# Shaping an antibody Fv against a UPF0102 protein

The target is UPF0102 protein F4X46_07545 from Chloroflexota.

Target sequence: MRQTKEIGQRGERLARAYLRRQGYAILHSNWSCLDGELDIVARRAGSLVFVEVKTRRATNTEAALASINPKKRQRLLNAAYRYLHENGINPENPWRIDVIAIALAADGAATIAHVEDAFDW

Starting Fv, numbered sequentially along each chain: VH: EVKLEESGGGLVQAGGSMKLSCVASGFTLKYFVMNWVRQSPEKGLEWVAEIIEHRRIVATHYAESVKGRFSISRDDSRSTVYLQMNNLRAEDTGIYYCTRPLYIRSPKGNYWGQGTSVTVSS VL: DIVLTQSPASLAVSPGQRATISCRPSESVEYNGKNYLNWFQQKPGQPPKLLIYAGSKLASGVPARFTGSGSGTDFSLNIHPMEEDDIAMYFCQQHARFPYTFGGGTKLEIK

Every structure and outcome here is a computational prediction, not a laboratory measurement.

## Tyrosines on both chains

With the starting Fv as the template, what happens on changing heavy-chain Tyr31 to Lys in CDR-H1 and Tyr103 to Phe in CDR-H3?

Predicted binding is greatly reduced. In the template, Tyr31 lies against target Pro91 and Glu92 and hydrogen-bonds through its backbone to target Tyr81, while Tyr103 touches target His85. The mutant cannot be placed reliably, so contacts do not explain the loss.

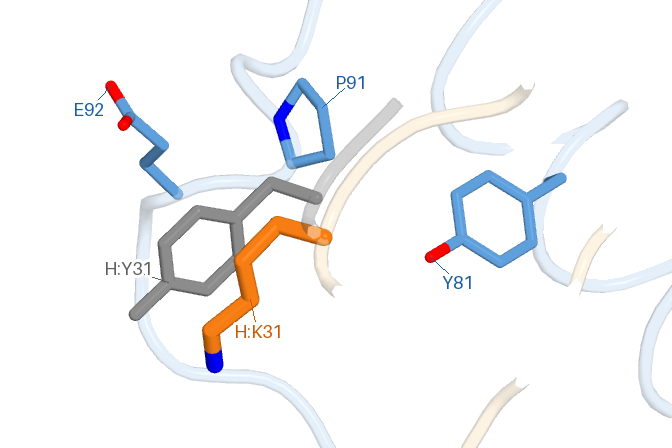
Heavy-chain Tyr31 to Lys (old side chain gray, new orange) beside target Tyr81, Pro91 and Glu92 (blue). The close-ups each come from a single predicted structure, whose polar contacts are dashed; a bond that most other predictions lack is treated as absent in the text.

What about heavy-chain Arg55 to Gln and Tyr103 to Asn, with light-chain Tyr31 to Arg and Tyr36 to Met?

This mutant badly underperforms in silico and has no dependable pose. It gives up Arg55's salt bridge from CDR-H2 to target Asp117, plus two CDR-L1 rings that hydrogen-bond to target Ser32 and Glu86. Any of these losses could matter.

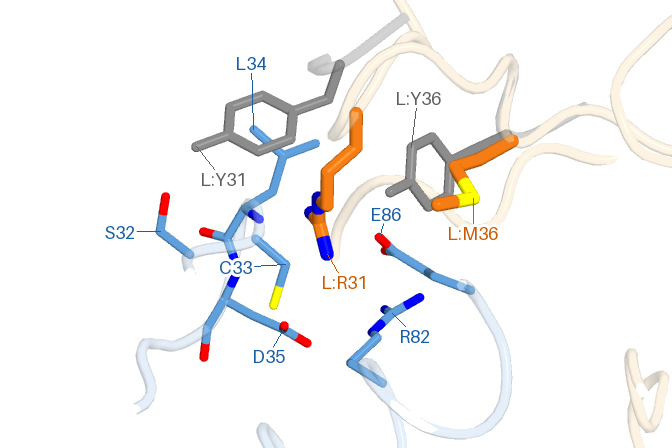
Light-chain Tyr31 to Arg and Tyr36 to Met, overlaid on the template's pose near target Ser32, Leu34 and Glu86.

## CDR-H2 and the surrounding loops

How do heavy-chain Ile57 to Val in CDR-H2 and Ile104 to Tyr in CDR-H3 fare?

Predicted affinity is much higher, and this mutant becomes the template. Val57 keeps target Arg73 and Phe119 but releases Gln74 and Leu77, while Tyr104 meets target Glu86 as isoleucine does. The smaller valine may let CDR-H2 resettle, since heavy-chain Arg55, Arg56 and Ala59 gain contacts with target Phe119, Asp120 and Gln74, respectively. Neither substitution can be credited alone.

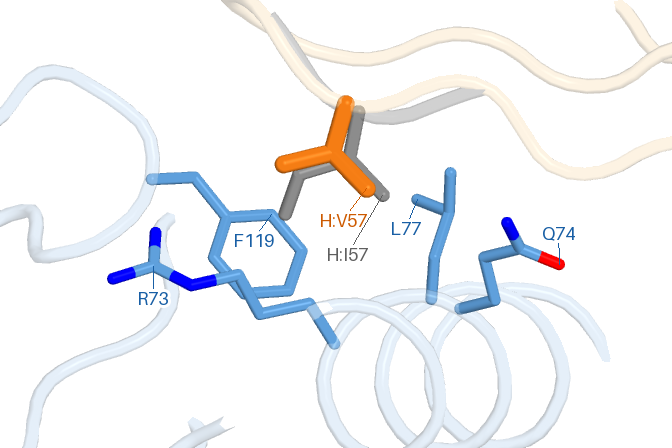
Heavy-chain Ile57 to Val among target Arg73, Gln74, Leu77 and Phe119.

What follows from heavy-chain Tyr31 to Lys, Ile52 to Lys and Arg56 to Asn, plus light-chain Asn32 to Lys?

Predicted binding is improved, and all four enter the template. Lys52 preserves the packing against target Leu77 and Tyr81 and adds a hydrogen bond to Asn78, as suits a greasy stem with a polar tip. Asn56 trades a salt bridge to target Asp120 for hydrogen bonds to the Phe119 and Trp121 backbone. Light-chain Lys32 bonds to target Ser32, while heavy-chain Lys31 retains only target Glu92. The new hydrogen bonds plausibly outweigh the losses.

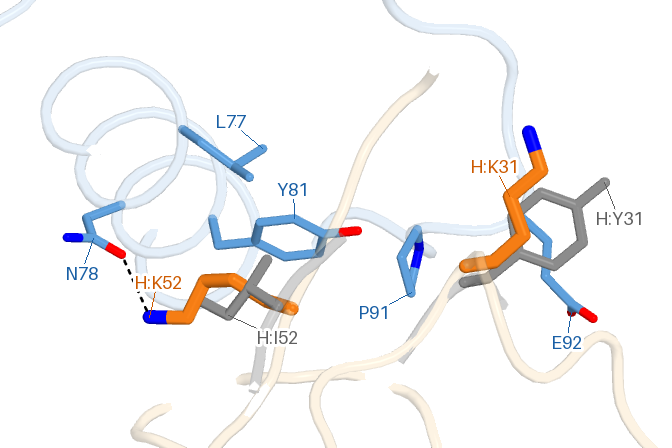
Heavy-chain Ile52 to Lys and Tyr31 to Lys with target Leu77, Asn78, Tyr81 and Glu92.

What is the effect of heavy-chain Thr28 to Lys, Lys52 to Ile and Arg105 to Ser, with light-chain Lys32 to Asp?

The set is predicted to diminish binding sharply, and its pose is uncertain. It removes the lysines bonded to target Asn78 and Ser32, and the CDR-H3 arginine lying along target Asn87 and Gly88. Thr28, which only grazes target Glu92, has less to lose.

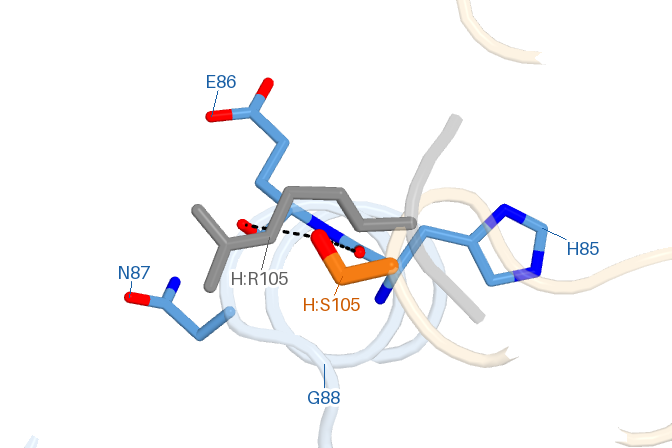
Heavy-chain Arg105 to Ser beside target His85 through Gly88.

How does a mutant with heavy-chain Lys52 to Arg and Ala59 to Gln, and light-chain Tyr31 to Ile and Tyr36 to Ile, compare?

Its predicted affinity is far lower, and no trustworthy complex emerges. The larger CDR-H2 residues might crowd target Gln74 and Asn78, and isoleucine cannot reproduce Tyr36's hydrogen bond to target Glu86.

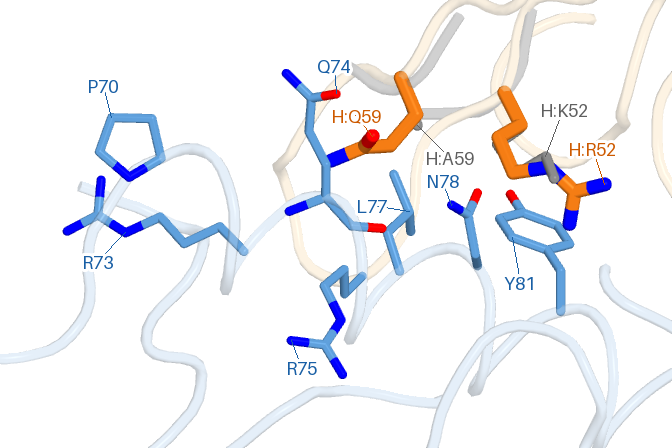
Heavy-chain Lys52 to Arg and Ala59 to Gln, overlaid on the template's pose near target Gln74, Leu77 and Asn78.

What comes of heavy-chain Arg55 to Gly, Ala59 to Asn and Pro107 to Gly, with light-chain Tyr31 to Lys?

Predicted binding is severely reduced, leaving the pose unresolved. Glycine offers nothing to replace Arg55 against target Asp117, Phe119 and Asp120, or Pro107 against target Gly88 through Asn90. It may also loosen both loops.

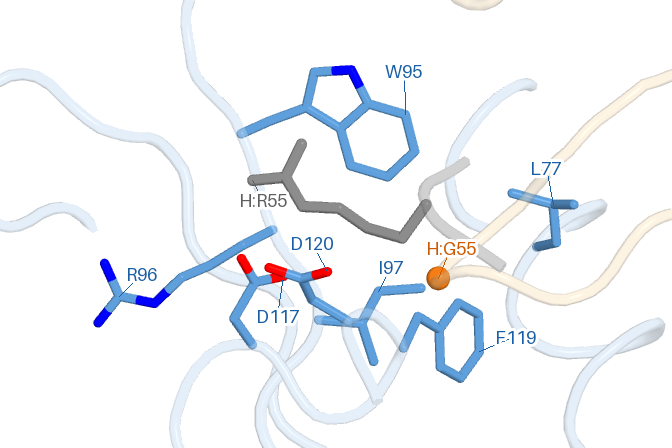
Heavy-chain Arg55 to Gly, overlaid on the template's pose near target Asp117, Phe119 and Asp120.

## CDR-H3 and the target helix

Within CDR-H3, what do heavy-chain Tyr104 to Arg, Arg105 to Ser, Pro107 to Lys and Lys108 to Asn do?

The mutant underperforms in silico. Arg104 gains a hydrogen bond to the backbone of target Glu86, but Ser105 loses the backbone pairing with target His85. Lys107 leaves the surface, and Asn108 cannot keep the salt bridge to target Glu92. The loop seems to surrender more than it gains.

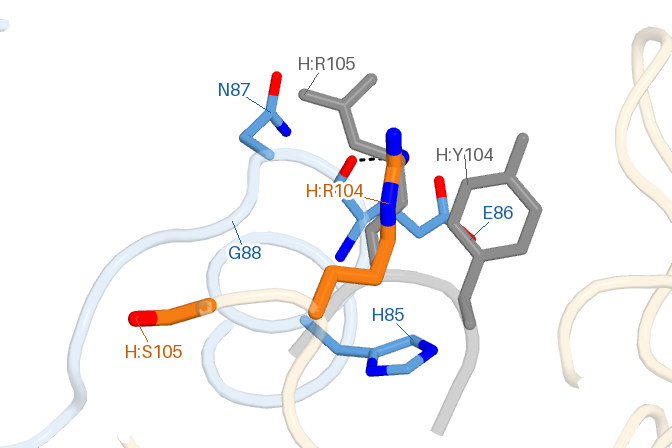
Heavy-chain Tyr104 to Arg and Arg105 to Ser near target His85 through Gly88, with the template overlaid on the mutant's pose.

Do heavy-chain Glu53 to Lys and Tyr103 to Phe make a difference?

Predicted binding is essentially unchanged, so the template stays. Position 53 in CDR-H2 bonds to target Tyr81 through its backbone, which may explain why charge reversal is tolerated. Phe103 keeps target His85 and adds Tyr81 and Pro91, without evident net benefit.

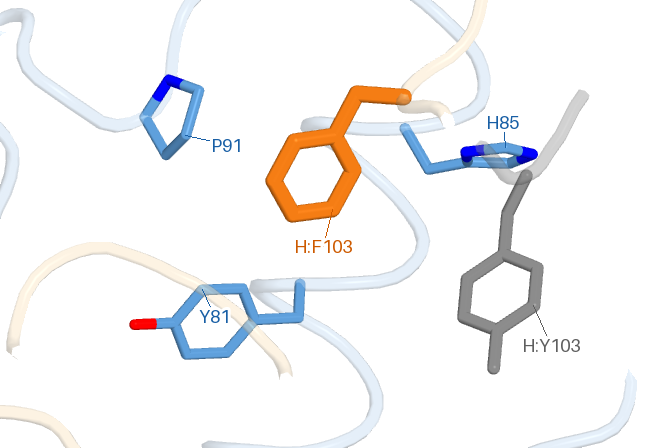
Heavy-chain Tyr103 to Phe near target Tyr81, His85 and Pro91, with the template overlaid on the mutant's pose.

What if heavy-chain Tyr103 to Phe is paired with Lys52 to Ile instead?

Predicted affinity is much lower. Phe103 still touches target His85, and Ile52 rests on target Leu77, Asn78 and Tyr81, but the Asn78 hydrogen bond is gone. Heavy-chain Glu53 and His54 also lose their bonds to target Tyr81 and Trp95. Since the previous mutant tolerates Phe103, losing Lys52 is the likelier cause.

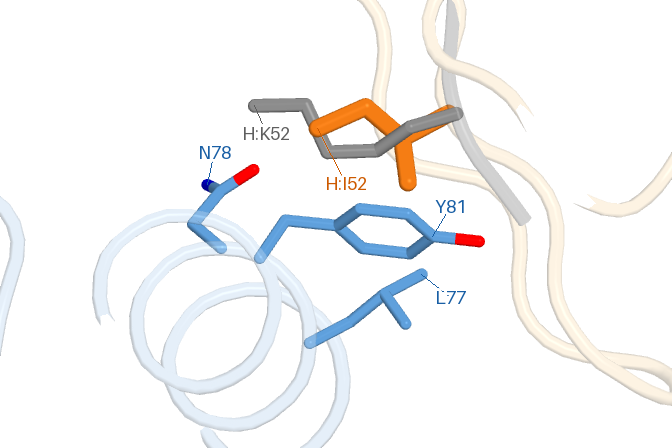
Heavy-chain Lys52 to Ile against target Leu77, Asn78 and Tyr81.

## Across the light-chain and heavy-chain loops

How do light-chain Tyr31 to Arg in CDR-L1 and Phe98 to Ser in CDR-L3 perform?

They are predicted to diminish binding. Tyr31 covers target Cys33 and Leu34, and Phe98 brushes target Asp35, but neither replacement holds a contact. A ring probably suits the nonpolar Cys33 and Leu34 better than a charge does.

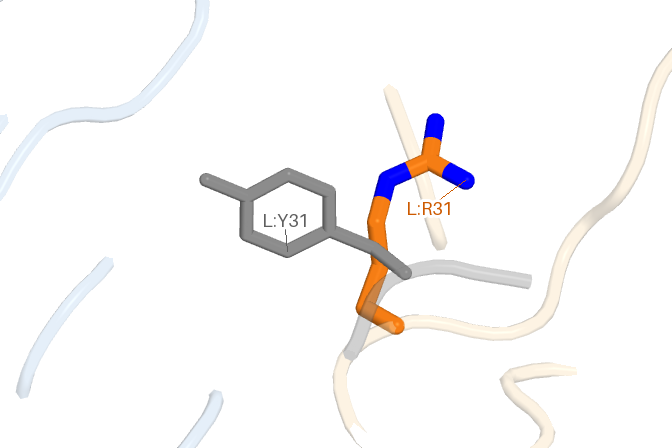
Light-chain Tyr31 to Arg, with the template overlaid on the mutant's pose and no target residue near enough to draw.

What results from heavy-chain Thr28 to Arg, Val33 to Ser and Arg105 to Val, with light-chain Phe98 to Lys?

Predicted binding is reduced. In CDR-H1, Arg28 gains a salt bridge and hydrogen bonds with target Glu92, and Ser33 still meets target Tyr81. Lys98 stays peripheral. Val105, however, loses the backbone bond to target His85, which may cost more than Arg28 supplies.

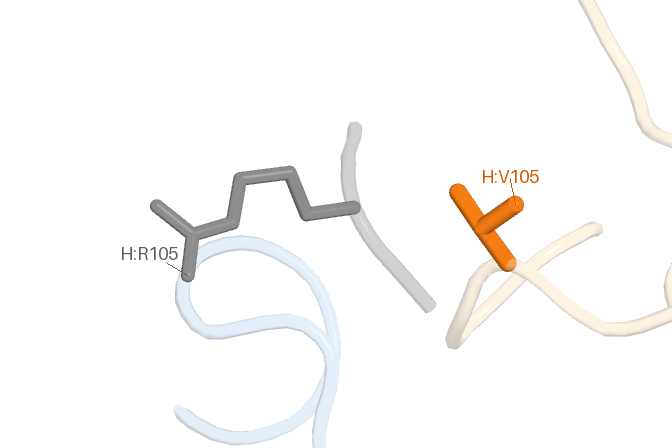
Heavy-chain Arg105 to Val, with the template overlaid on the mutant's pose and no target residue within drawing range.

How does the interface take heavy-chain Lys52 to Leu, His54 to Phe, Arg55 to Tyr and Arg105 to Tyr?

The mutant underperforms heavily in silico, with no credible placement. The original CDR-H2 side chains make polar links to target Asn78, Trp95 and Asp117, for which hydrophobic bulk appears a poor substitute.

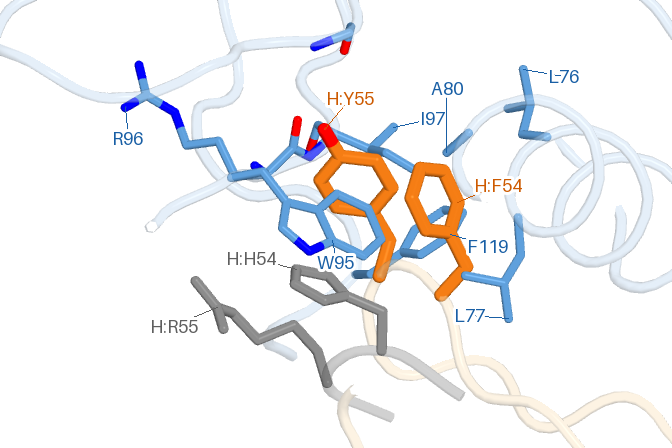
Heavy-chain Arg55 to Tyr and His54 to Phe, overlaid on the template's pose near target Leu77, Trp95 and Phe119.

What about heavy-chain Phe32 to Tyr, Glu53 to Lys, Tyr103 to Phe and Arg105 to Ala?

This mutant outperforms the template in silico and replaces it. Tyr32 keeps CDR-H1 against target Pro91 and Glu92 and adds a hydrogen bond to Glu92, presumably through its hydroxyl. Ala105 sheds the packing on target Asn87 and Gly88 but preserves the His85 backbone bond. Lys53 and Phe103 keep their contacts and are neutral as a pair, suggesting that the gain involves Tyr32, Ala105 or both.

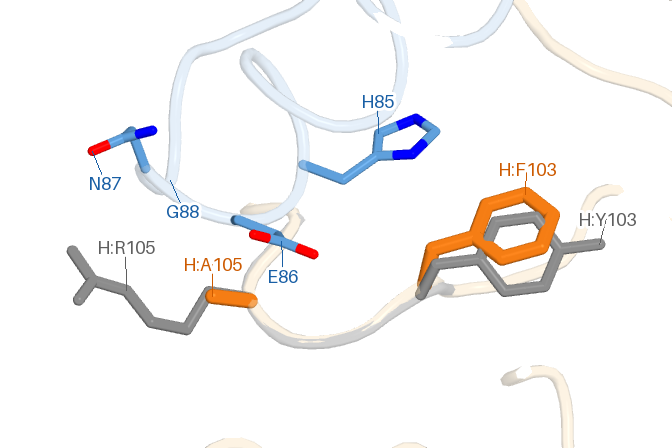
Heavy-chain Arg105 to Ala and Tyr103 to Phe beside target His85 through Gly88.

What happens with heavy-chain Lys52 to Ile and light-chain Lys57 to Asn, His95 to Asp and Ala96 to Leu?

Predicted affinity is far lower. Ile52 again packs without hydrogen-bonding to target Asn78, and heavy-chain His54 again loses its bond to target Trp95. In CDR-L3, Asp95 drops a backbone bond to target Arg82, while Leu96 keeps its own. Light-chain position 57 makes no lasting contact either way.

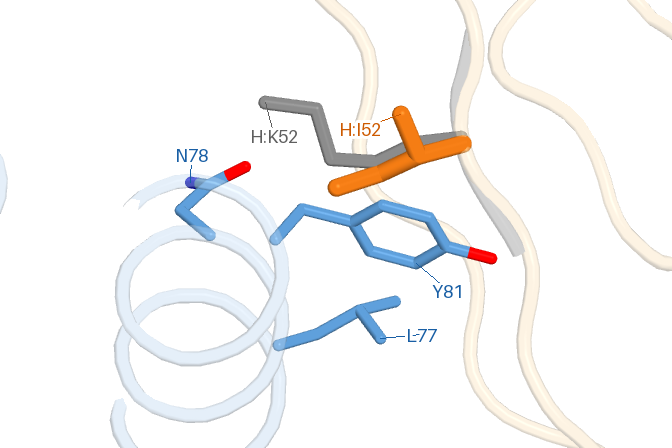
Heavy-chain Lys52 to Ile with target Leu77, Asn78 and Tyr81.

In CDR-H2, how do heavy-chain Arg55 to Ser and Asn56 to Val fare?

The pair is predicted to diminish binding. Ser55 hydrogen-bonds to target Asp120 but forfeits the Asp117 salt bridge, and Val56 loses the bonds to the backbone of target Phe119 and Trp121. This acidic stretch seems to favor a long cation beside a compact polar residue.

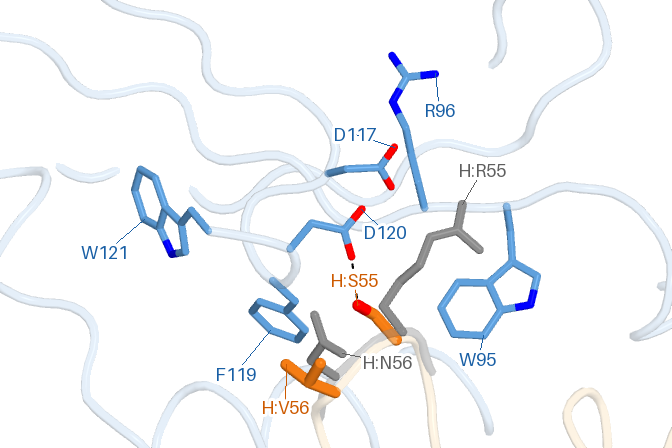
Heavy-chain Arg55 to Ser and Asn56 to Val near target Asp117, Phe119, Asp120 and Trp121.

What do heavy-chain Asn56 to Ser and Ala105 to Asp do alongside light-chain Tyr31 to Trp and Tyr36 to Val?

Predicted binding is greatly reduced. Ser56 bonds to target Phe119 but loses Trp121, and Trp31 touches target Cys33 but loses Leu34. Asp105 and Val36 disengage from target His85 and Glu86, respectively. The aspartate may be repelled by Glu86, and the valine is probably too short.

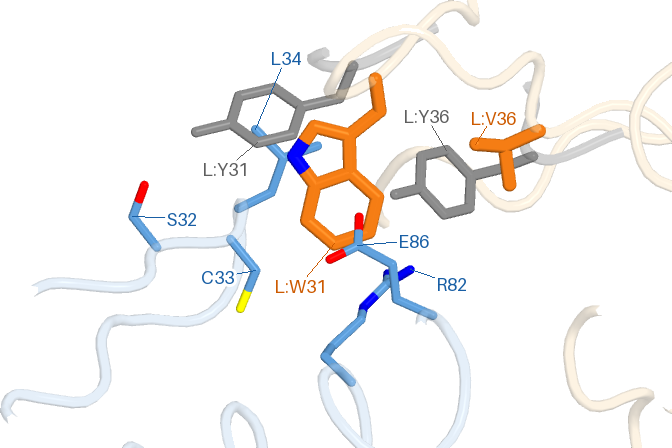
Light-chain Tyr31 to Trp and Tyr36 to Val near target Cys33, Leu34 and Glu86.

## The whole interface

The best design carries heavy-chain Tyr31 to Lys, Phe32 to Tyr, Ile52 to Lys, Glu53 to Lys, Arg56 to Asn, Ile57 to Val, Tyr103 to Phe, Ile104 to Tyr and Arg105 to Ala, plus light-chain Asn32 to Lys. Its interface is confidently modelled, and its predicted affinity is far higher than that of the starting Fv.

Final sequence: VH: EVKLEESGGGLVQAGGSMKLSCVASGFTLKKYVMNWVRQSPEKGLEWVAEIKKHRNVVATHYAESVKGRFSISRDDSRSTVYLQMNNLRAEDTGIYYCTRPLFYASPKGNYWGQGTSVTVSS VL: DIVLTQSPASLAVSPGQRATISCRPSESVEYKGKNYLNWFQQKPGQPPKLLIYAGSKLASGVPARFTGSGSGTDFSLNIHPMEEDDIAMYFCQQHARFPYTFGGGTKLEIK

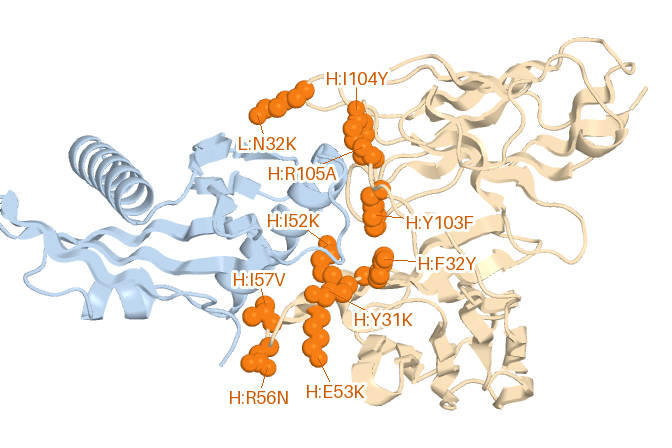
The final complex, with the target pale blue, the binder pale orange and substituted side chains as orange spheres.

The predictions favor a largely polar heavy-chain CDR-H2: Lys52 packing along the target helix and bonding to its Asn78, His54 and Asn56 engaging target backbone, and Arg55 pairing with target Asp117, with a small hydrophobic Val57 alongside. Elsewhere on the heavy chain, they favor Tyr32 bonded to target Glu92, aromatics at 103 and 104 against target His85 and Glu86, and Pro107 on the adjoining target loop. On the light chain, they favor Tyr31 over target Cys33 and Leu34, Tyr36 bonded to target Glu86, and CDR-L3 backbone bonded to target Arg82.

They disfavor replacing heavy-chain Lys52, Arg55 or either of those light-chain tyrosines. At heavy-chain 105, Ala and Arg keep the backbone bond to target His85, whereas mutants carrying Ser, Val or Asp lose it. Because every mutant combines substitutions, each preference remains an inference.